Side-chain changes in a minibinder designed against a lactococcin 972 family bacteriocin

The starting design is a helical minibinder of 78 residues that lays its first and third helices across the strands and neighbouring loops of a lactococcin 972 family bacteriocin.

Target sequence: MKIKTLVAAAVVGVAALMPSASQAATAATGGFYWSPDGGAQSASLNDPRSGHCYTLRGTHPPFYAMNATDRTARYYSSAGCSGYRGSVAPGMSGNVTRYVKFG

Starting binder sequence: NKFMEDEKEVIKRAKEELKELLKKMSYEEIIKYLKKKIEETEEKEAKAKDSEEKQKLFLEVMKYRLMLVLVRKAIKAQ

Folding the sequences together gives this model.
């Protein structure tokens, strides 16, 4: 009587998971938008780098902003992104400081 | 604030247009469509000479990018 050898499906798919995680760590996808002077002009950061501290141009923070990226935008009180103040989730709007980081 | 008024309209349009696309397209098809529209609209914006037309196209890119965010959120919520 034959017993079918256990189909030891070689679970060597581990390597396939690494590229996806790598890709998710490098940049946000989309645009982050704000009003630099409170008027009609708009500014944007396109596909902003994750973990990089951006200094938003504009005359008088806080800036009204809309996060149309796939990453949370965190804003800070100080240059170099220290002194965490809050965040704007993907698809949301809010008033942000001059210093913003994604991720 | 004019930006806030424009953003409000962009959000409204993004939701309305996404709802219409979902009636006839899959999430995967909508993602491909939106990526194409973003590229096309950015190219038009770069070529536009008139500042009013540039601003209109800028807001259209913003709309498509917001739609893309909303679709991806919907996929994750399943």
């Amino acid at each position: 009587m034959k017993i079918k050898t256990l189909v030891a499906a070689a679970v060597v798919g581990v390597a396939a998971l690494m590229p996806s995680a790598s890709q998710a760590a490098t940049a946000a996808t989309g645009g982050f938008y704000w009003s630099p002077d409170g008027g009609a002009q708009s500014a944007s950061l396109n596909d902003p780098r994750s973990g990089h501290c951006y200094t938003l141009r504009g005359t008088h923070p806080p800036f009204y902003a809309m996060n149309a990226t796939d990453r949370t935008a965190r804003y800070y009180s100080s240059a170099g992104c220290s002194g965490y103040r809050g965040s704007v989730a993907p698809g949301m709007s809010g008033n942000v400081t001059r210093y913003v980081k994604f991720g | 604030n004019k930006f806030m008024e424009d953003e409000k309209e962009v959000i409204k349009r993004a939701k309305e247009e996404l709802k219409e696309l979902l009636k006839k397209m899959s999430y995967e098809e909508i993602i491909k469509y939106l990526k194409k529209k973003i590229e096309e609209t950015e190219e038009k914006e770069a070529k536009a000479k008139d500042s009013e037309e540039k601003q209109k196209l800028f807001l259209e890119v913003m709309k498509y990018r917001l739609m893309l965010v909303l679709v991806r959120k919907a996929i994750k919520a399943q």

On the first helix, binder F3 rests against target Y33, W34, S35, S42 and Y64, and binder E7 hydrogen bonds to target Y64 and S93. On the third, binder F58, M62 and R65 gather around target Y33, while binder L66, V69 and K73 extend the interface toward the target loop at P90. All structures and outcomes described here are computed from models of the interface, and none has been measured.

Trial 1 changes R to H at position 65, which is expected to help. The arginine lies along target G30, G31 and Y33 and hydrogen bonds to Y33 and N46. Histidine keeps the G30 contact and the Y33 bond, and trades N46 for the backbone of G31. A more compact side chain may suit this glycine-lined surface. This design becomes the current lead.

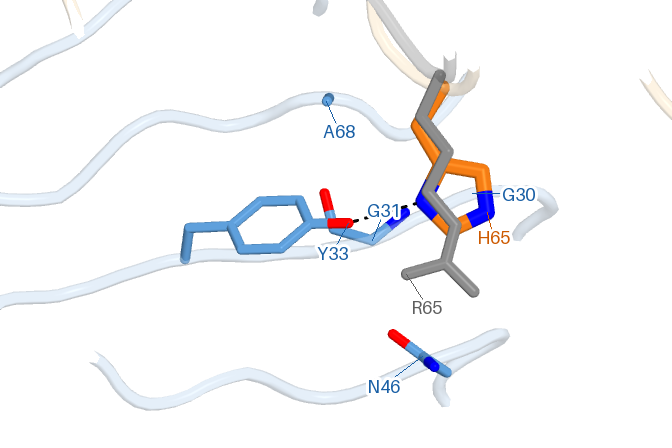
R to H at position 65 near target G30, G31, Y33 and N46, with the old side chain gray, the new one orange and target residues blue. Each close-up shows one of several predicted models, with close polar atoms joined by dashes; the text counts only contacts that most of the models share.

Trial 2 combines M to L at position 62, L to I at 66, R to S at 72 and K to F at 73, for a large predicted loss. In the current lead, binder M62 and L66 meet target M66, and binder K73 hydrogen bonds to the backbone of target P90, which a phenylalanine side chain cannot do. The variant cannot be placed reliably on the target, so its contacts offer no explanation. The mutations are dropped.

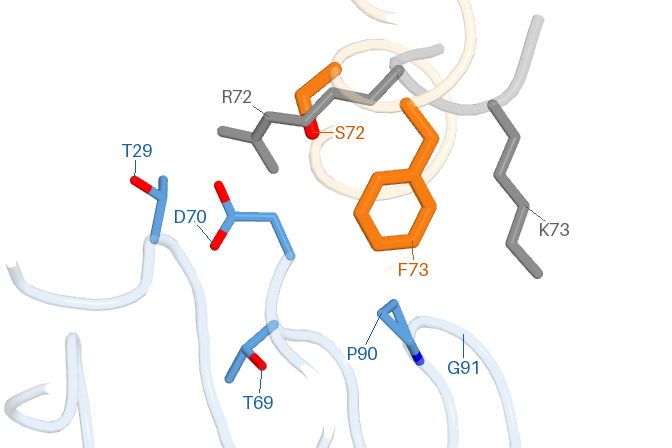
K to F at position 73 and R to S at 72, beside target T29, D70 and P90.

In trial 3, F to M at position 58 brings a predicted gain. Methionine stays against target Y33 and S42 but gives up A43 and S44. Binder Q55 now hydrogen bonds to the backbone of target A40 and touches Q41, and binder I11 reaches target M66, so removing the ring may let the helices settle differently. Binder H65 loses its hydrogen bonds, which suggests they are not essential. The mutation joins the current lead.

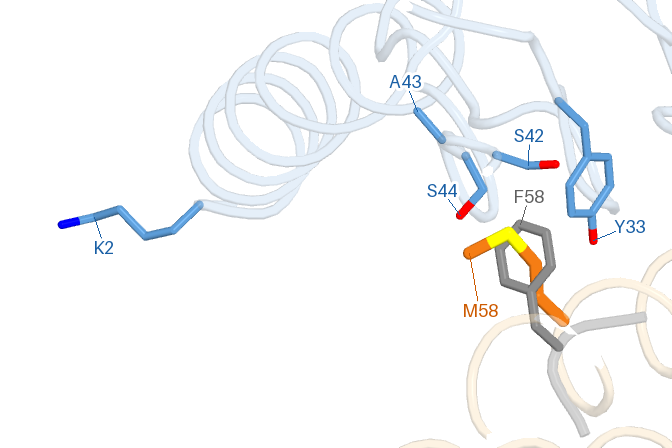
F to M at position 58, with target Y33, S42, A43 and S44.

Trial 4 makes K to R at position 2, E to Y at 7, M to I at 58 and R to P at 72, and the set is expected to hurt. The new tyrosine spreads over target Y33, Y64, A65 and M66 and hydrogen bonds to S42. Binder F3 meanwhile loses target Y33, W34 and S42, perhaps crowded out by that ring. Proline could also strain the third helix. None of these is kept.

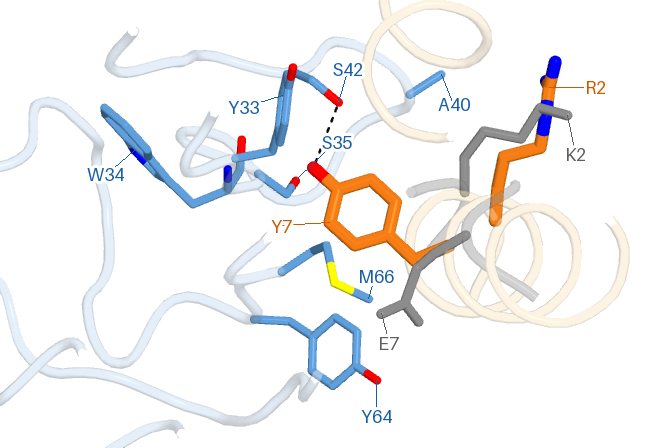
E to Y at position 7 and K to R at 2, near target Y33, A40, Y64 and M66.

A large loss is predicted for trial 5, with F to W at position 3, Q to Y at 55, M to W at 58 and R to Y at 72. The tryptophans find hydrogen bonds, to the target Y64 backbone from position 3 and to target S44 from position 58. However, binder Y55 lacks the glutamine's bonds to target A40 and S42, and binder K2 leaves target A40. The added bulk may be too much for this region, and the current lead stands.

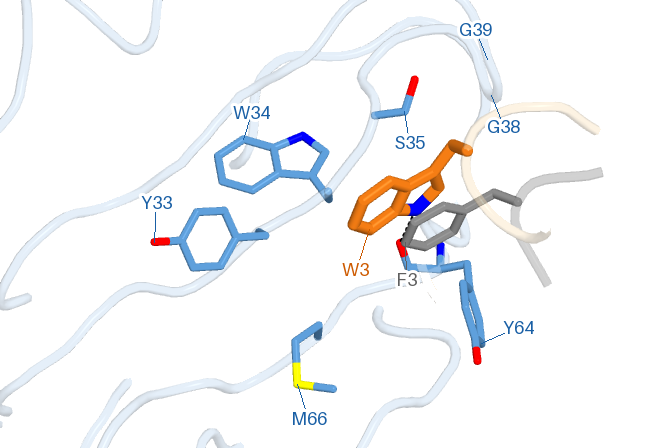
F to W at position 3, among target Y33, W34, S35 and Y64.

Trial 6, S to P at position 51, is predicted to make little difference. The serine only grazes target Q41, and with proline the binder backbone hydrogen bonds to that residue. This peripheral bond brings no evident benefit, and the serine stays.

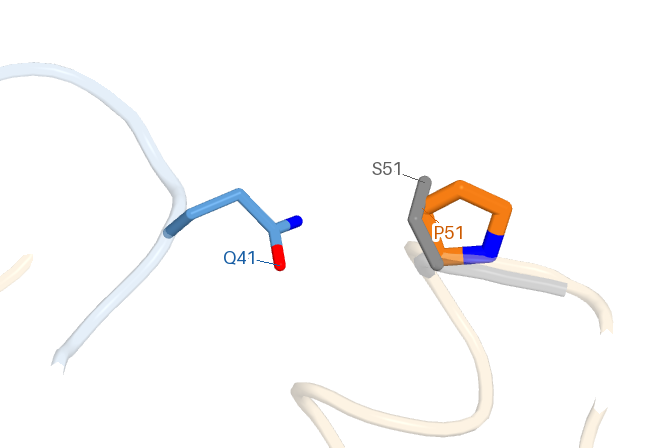
S to P at position 51, next to target Q41.

Trial 7 introduces N to F at position 1, K to T at 2, H to Y at 65 and R to L at 72, with no clear predicted change. The first two binder residues loosen their hold on target G38 and A40, while binder F3 gains a backbone hydrogen bond with target G39. Tyrosine meets target G30 as histidine does. The effects may be small or may cancel, and the set is not adopted.

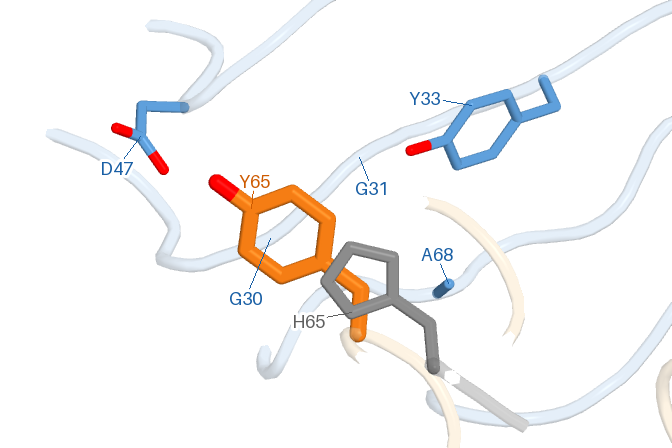
H to Y at position 65, near target G30, G31 and Y33.

Trial 8 brings together M to R at position 4, E to V at 7, I to K at 11 and M to V at 58, and is expected to help. Binder V7 keeps the glutamate's contacts with target Y64 and M66 but not its hydrogen bonds. Binder K11 takes over the bond to target S93 while lying against M66. Binder R4 still meets target Y64, and binder V58 retains only target Y33. A nonpolar residue on this greasy patch, with the polar group moved a helical turn along, is a plausible advantage, though no mutation is isolated. All four enter the current lead.

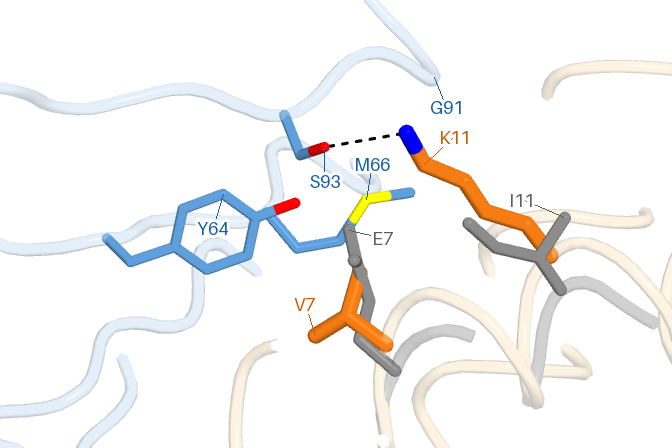
E to V at position 7 and I to K at 11, with target Y64, M66 and S93.

F to L at position 3, in trial 9, leaves predicted binding about level. Leucine loses target Y33 but still reaches W34, S35, S42 and Y64, so a sizeable hydrophobic side chain appears to suffice without an aromatic ring. The current lead keeps phenylalanine.

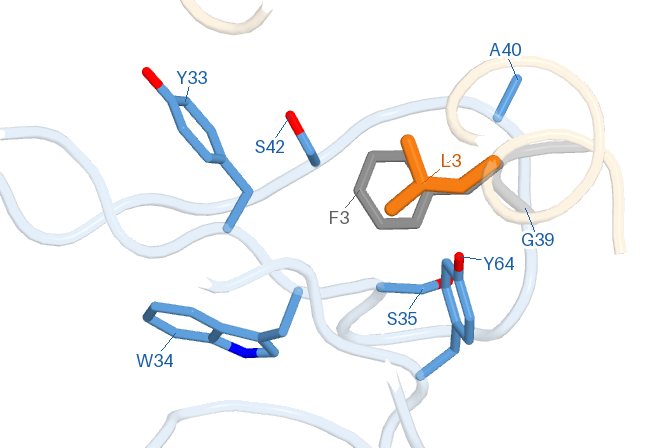
F to L at position 3, surrounded by target Y33, W34, S35, S42 and Y64.

Trial 10 changes V to I at position 61 and is predicted to be neutral. Both side chains merely brush target Y33, so the extra carbon seems to find little to fill. Valine is retained.

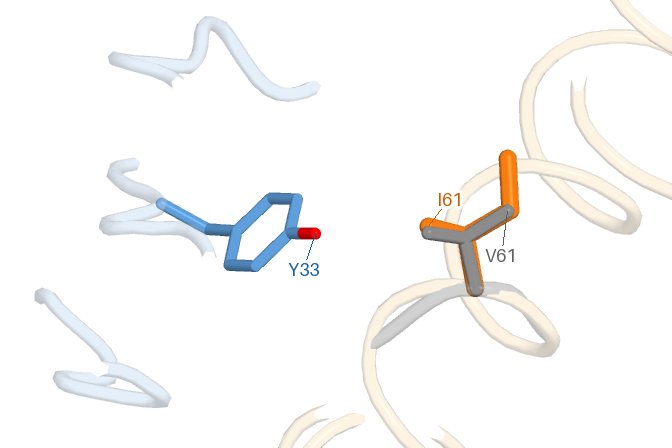
V to I at position 61, beside target Y33.

In trial 11, K to E at position 49 has no appreciable predicted effect. This binder loop position makes no lasting contact with the target in either form, which probably explains why reversing its charge matters so little. The mutation is not carried forward.

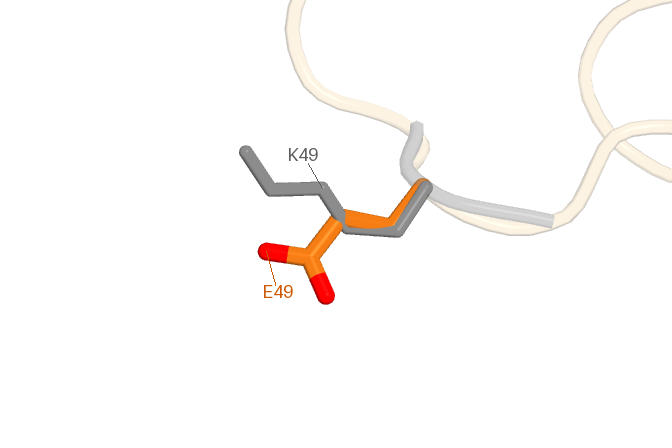
K to E at position 49, with no target residue near enough to be drawn.

Trial 12 joins V to Y at position 7, Q to I at 55, V to T at 69 and K to L at 73, and is expected to hurt greatly. Binder I55 and L73 stay in contact but forfeit the hydrogen bonds to target A40, S42 and P90. Binder Y7 reaches target S93, and binder K11 loses its bond there. New bonds from binder T69 to the backbone of target A68 and T69, and from the binder's N-terminal backbone to target G38 and G39, apparently do not compensate. The set is discarded.

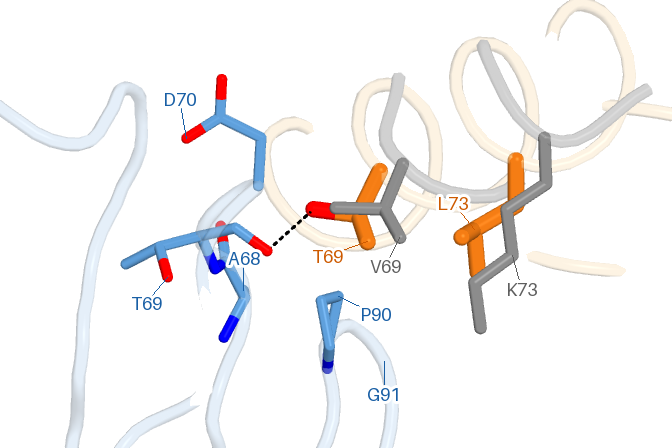
V to T at position 69 and K to L at 73, near target A68, T69 and P90.

Trial 13 gives a predicted loss with N to D at position 1, S to F at 51, M to A at 62 and H to M at 65. Binder A62 touches target Y33 but no longer reaches M66, and binder L66 loses that methionine too, although binder V10 gains it. Binder M65 preserves the contact with target G30. Thinner packing at the centre is a possible cause, and the current lead is unchanged.

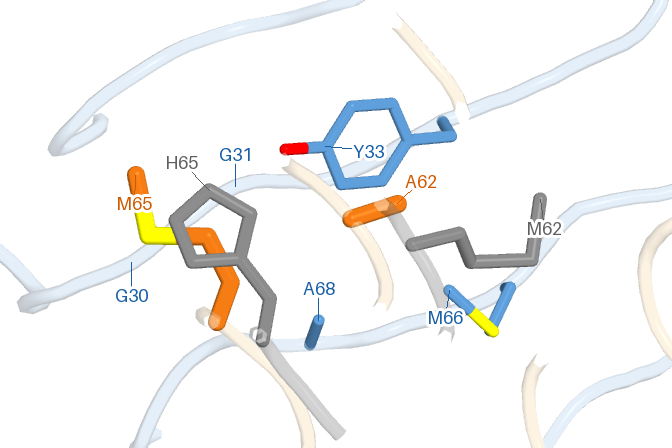
H to M at position 65 and M to A at 62, with target G30, Y33 and M66.

Trial 14 makes N to L at position 1, K to Y at 2, F to H at 3 and M to V at 62, and the predicted loss is large. Binder Y2 moves into the site that F3 held, against target Y33, S35, S42 and Y64, leaving binder H3 at the fringe near target G39. Binder V62 falls short of target M66, and binder Q55 loses its bonds to target S42. A substitute ring seems not to offset these changes, and none is kept.

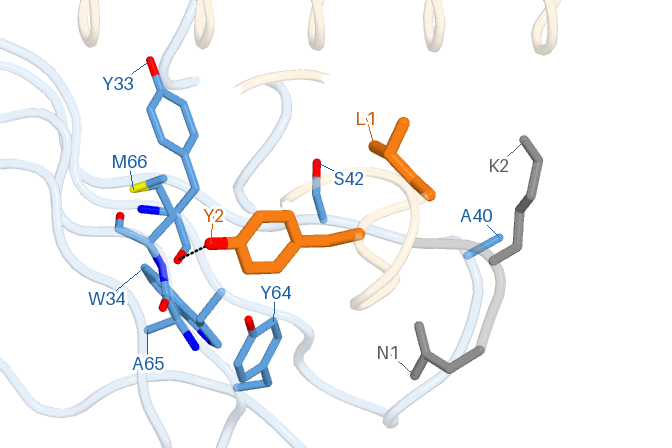
N to L at position 1 and K to Y at 2 near target Y33, S42 and Y64, with the old binder laid onto the new pose.

Trial 15 swaps K to R at position 73, for essentially the same predicted binding. Arginine packs less against target P90 but preserves the hydrogen bond to its backbone, suggesting that either long donor serves. Lysine remains.

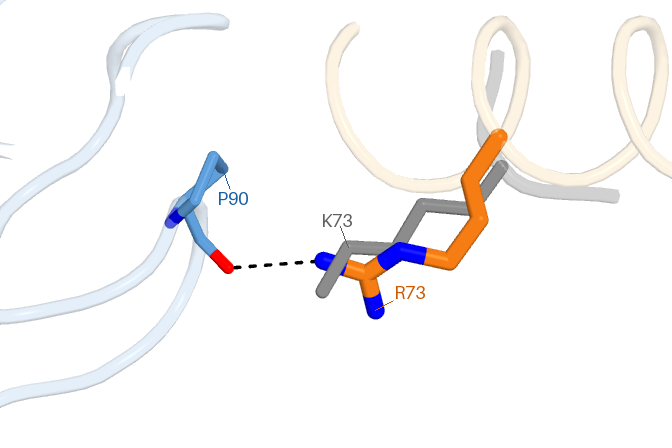
K to R at position 73, beside target P90.

In trial 16, F to K at position 3, R to S at 4, K to E at 23 and V to R at 69 are expected to hurt severely. The binder adopts a different pose. Binder K3 is out of the aromatic site and only skims target S93, while binder R69 abandons target A68, T69 and P90 for G30 and a salt bridge with D47. Binder position 23 stays clear of the target. Charging two nonpolar contact positions probably undermines the original fit, and the set is rejected.

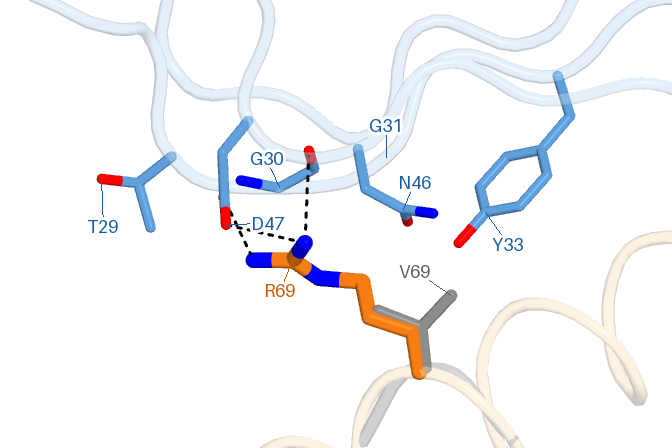
V to R at position 69 near target G30 and D47, with the old binder laid onto the new pose.

Trial 17 combines K to H at position 2, M to F at 62, H to Y at 65 and L to M at 66, with a predicted loss. The new side chains keep their target partners, and binder F62 adds target A68 while binder Y65 adds target G31. Yet binder K11 loses its bond to target S93, and binder V69 leaves target T69. Larger central residues may disturb the neighbouring fit, though the contacts do not settle the cause. These mutations are set aside.

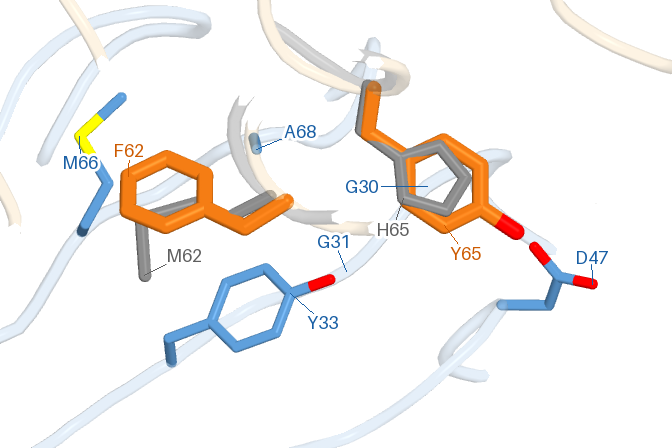
H to Y at position 65 and M to F at 62, near target G30, G31, Y33, M66 and A68.

The best design overall comes from trial 8 and differs from the start by R4, V7, K11, V58 and H65. It shows a large predicted gain over the starting design, and its interface is modelled with confidence.

Final binder sequence: NKFREDVKEVKKRAKEELKELLKKMSYEEIIKYLKKKIEETEEKEAKAKDSEEKQKLVLEVMKYHLMLVLVRKAIKAQ

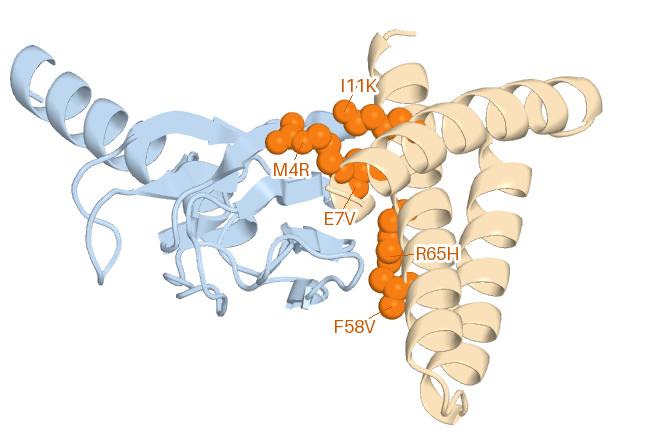
The final complex, with the target pale blue, the binder pale orange and the side chains that differ from the start as orange spheres.

The predictions favor a binder that covers target Y33, Y64 and M66 with well-fitted hydrophobic side chains. Binder position 3 suits phenylalanine or leucine, and position 58 does better with methionine than phenylalanine, with valine serving in the best design. Valine at 7, methionine at 62, leucine at 66 and valine at 69 complete the nonpolar face, and histidine is preferred to arginine at 65, beside target G30. Around this face, the favored design offers hydrogen bonds from glutamine at 55 to target A40 and S42, from lysine at 11 to target S93, and from lysine at 73, where arginine also serves, to the target P90 backbone. The substitutions at binder positions 49 and 61, and proline at 51, matter little.

The predictions disfavor sets that put tyrosine at binder position 7, charge at 3 and 69, or tryptophan at 3 and 58, as well as those that replace methionine at 62 or remove the polar groups at 55 and 73. Each of these changes appears only alongside other mutations, so its individual cost remains uncertain.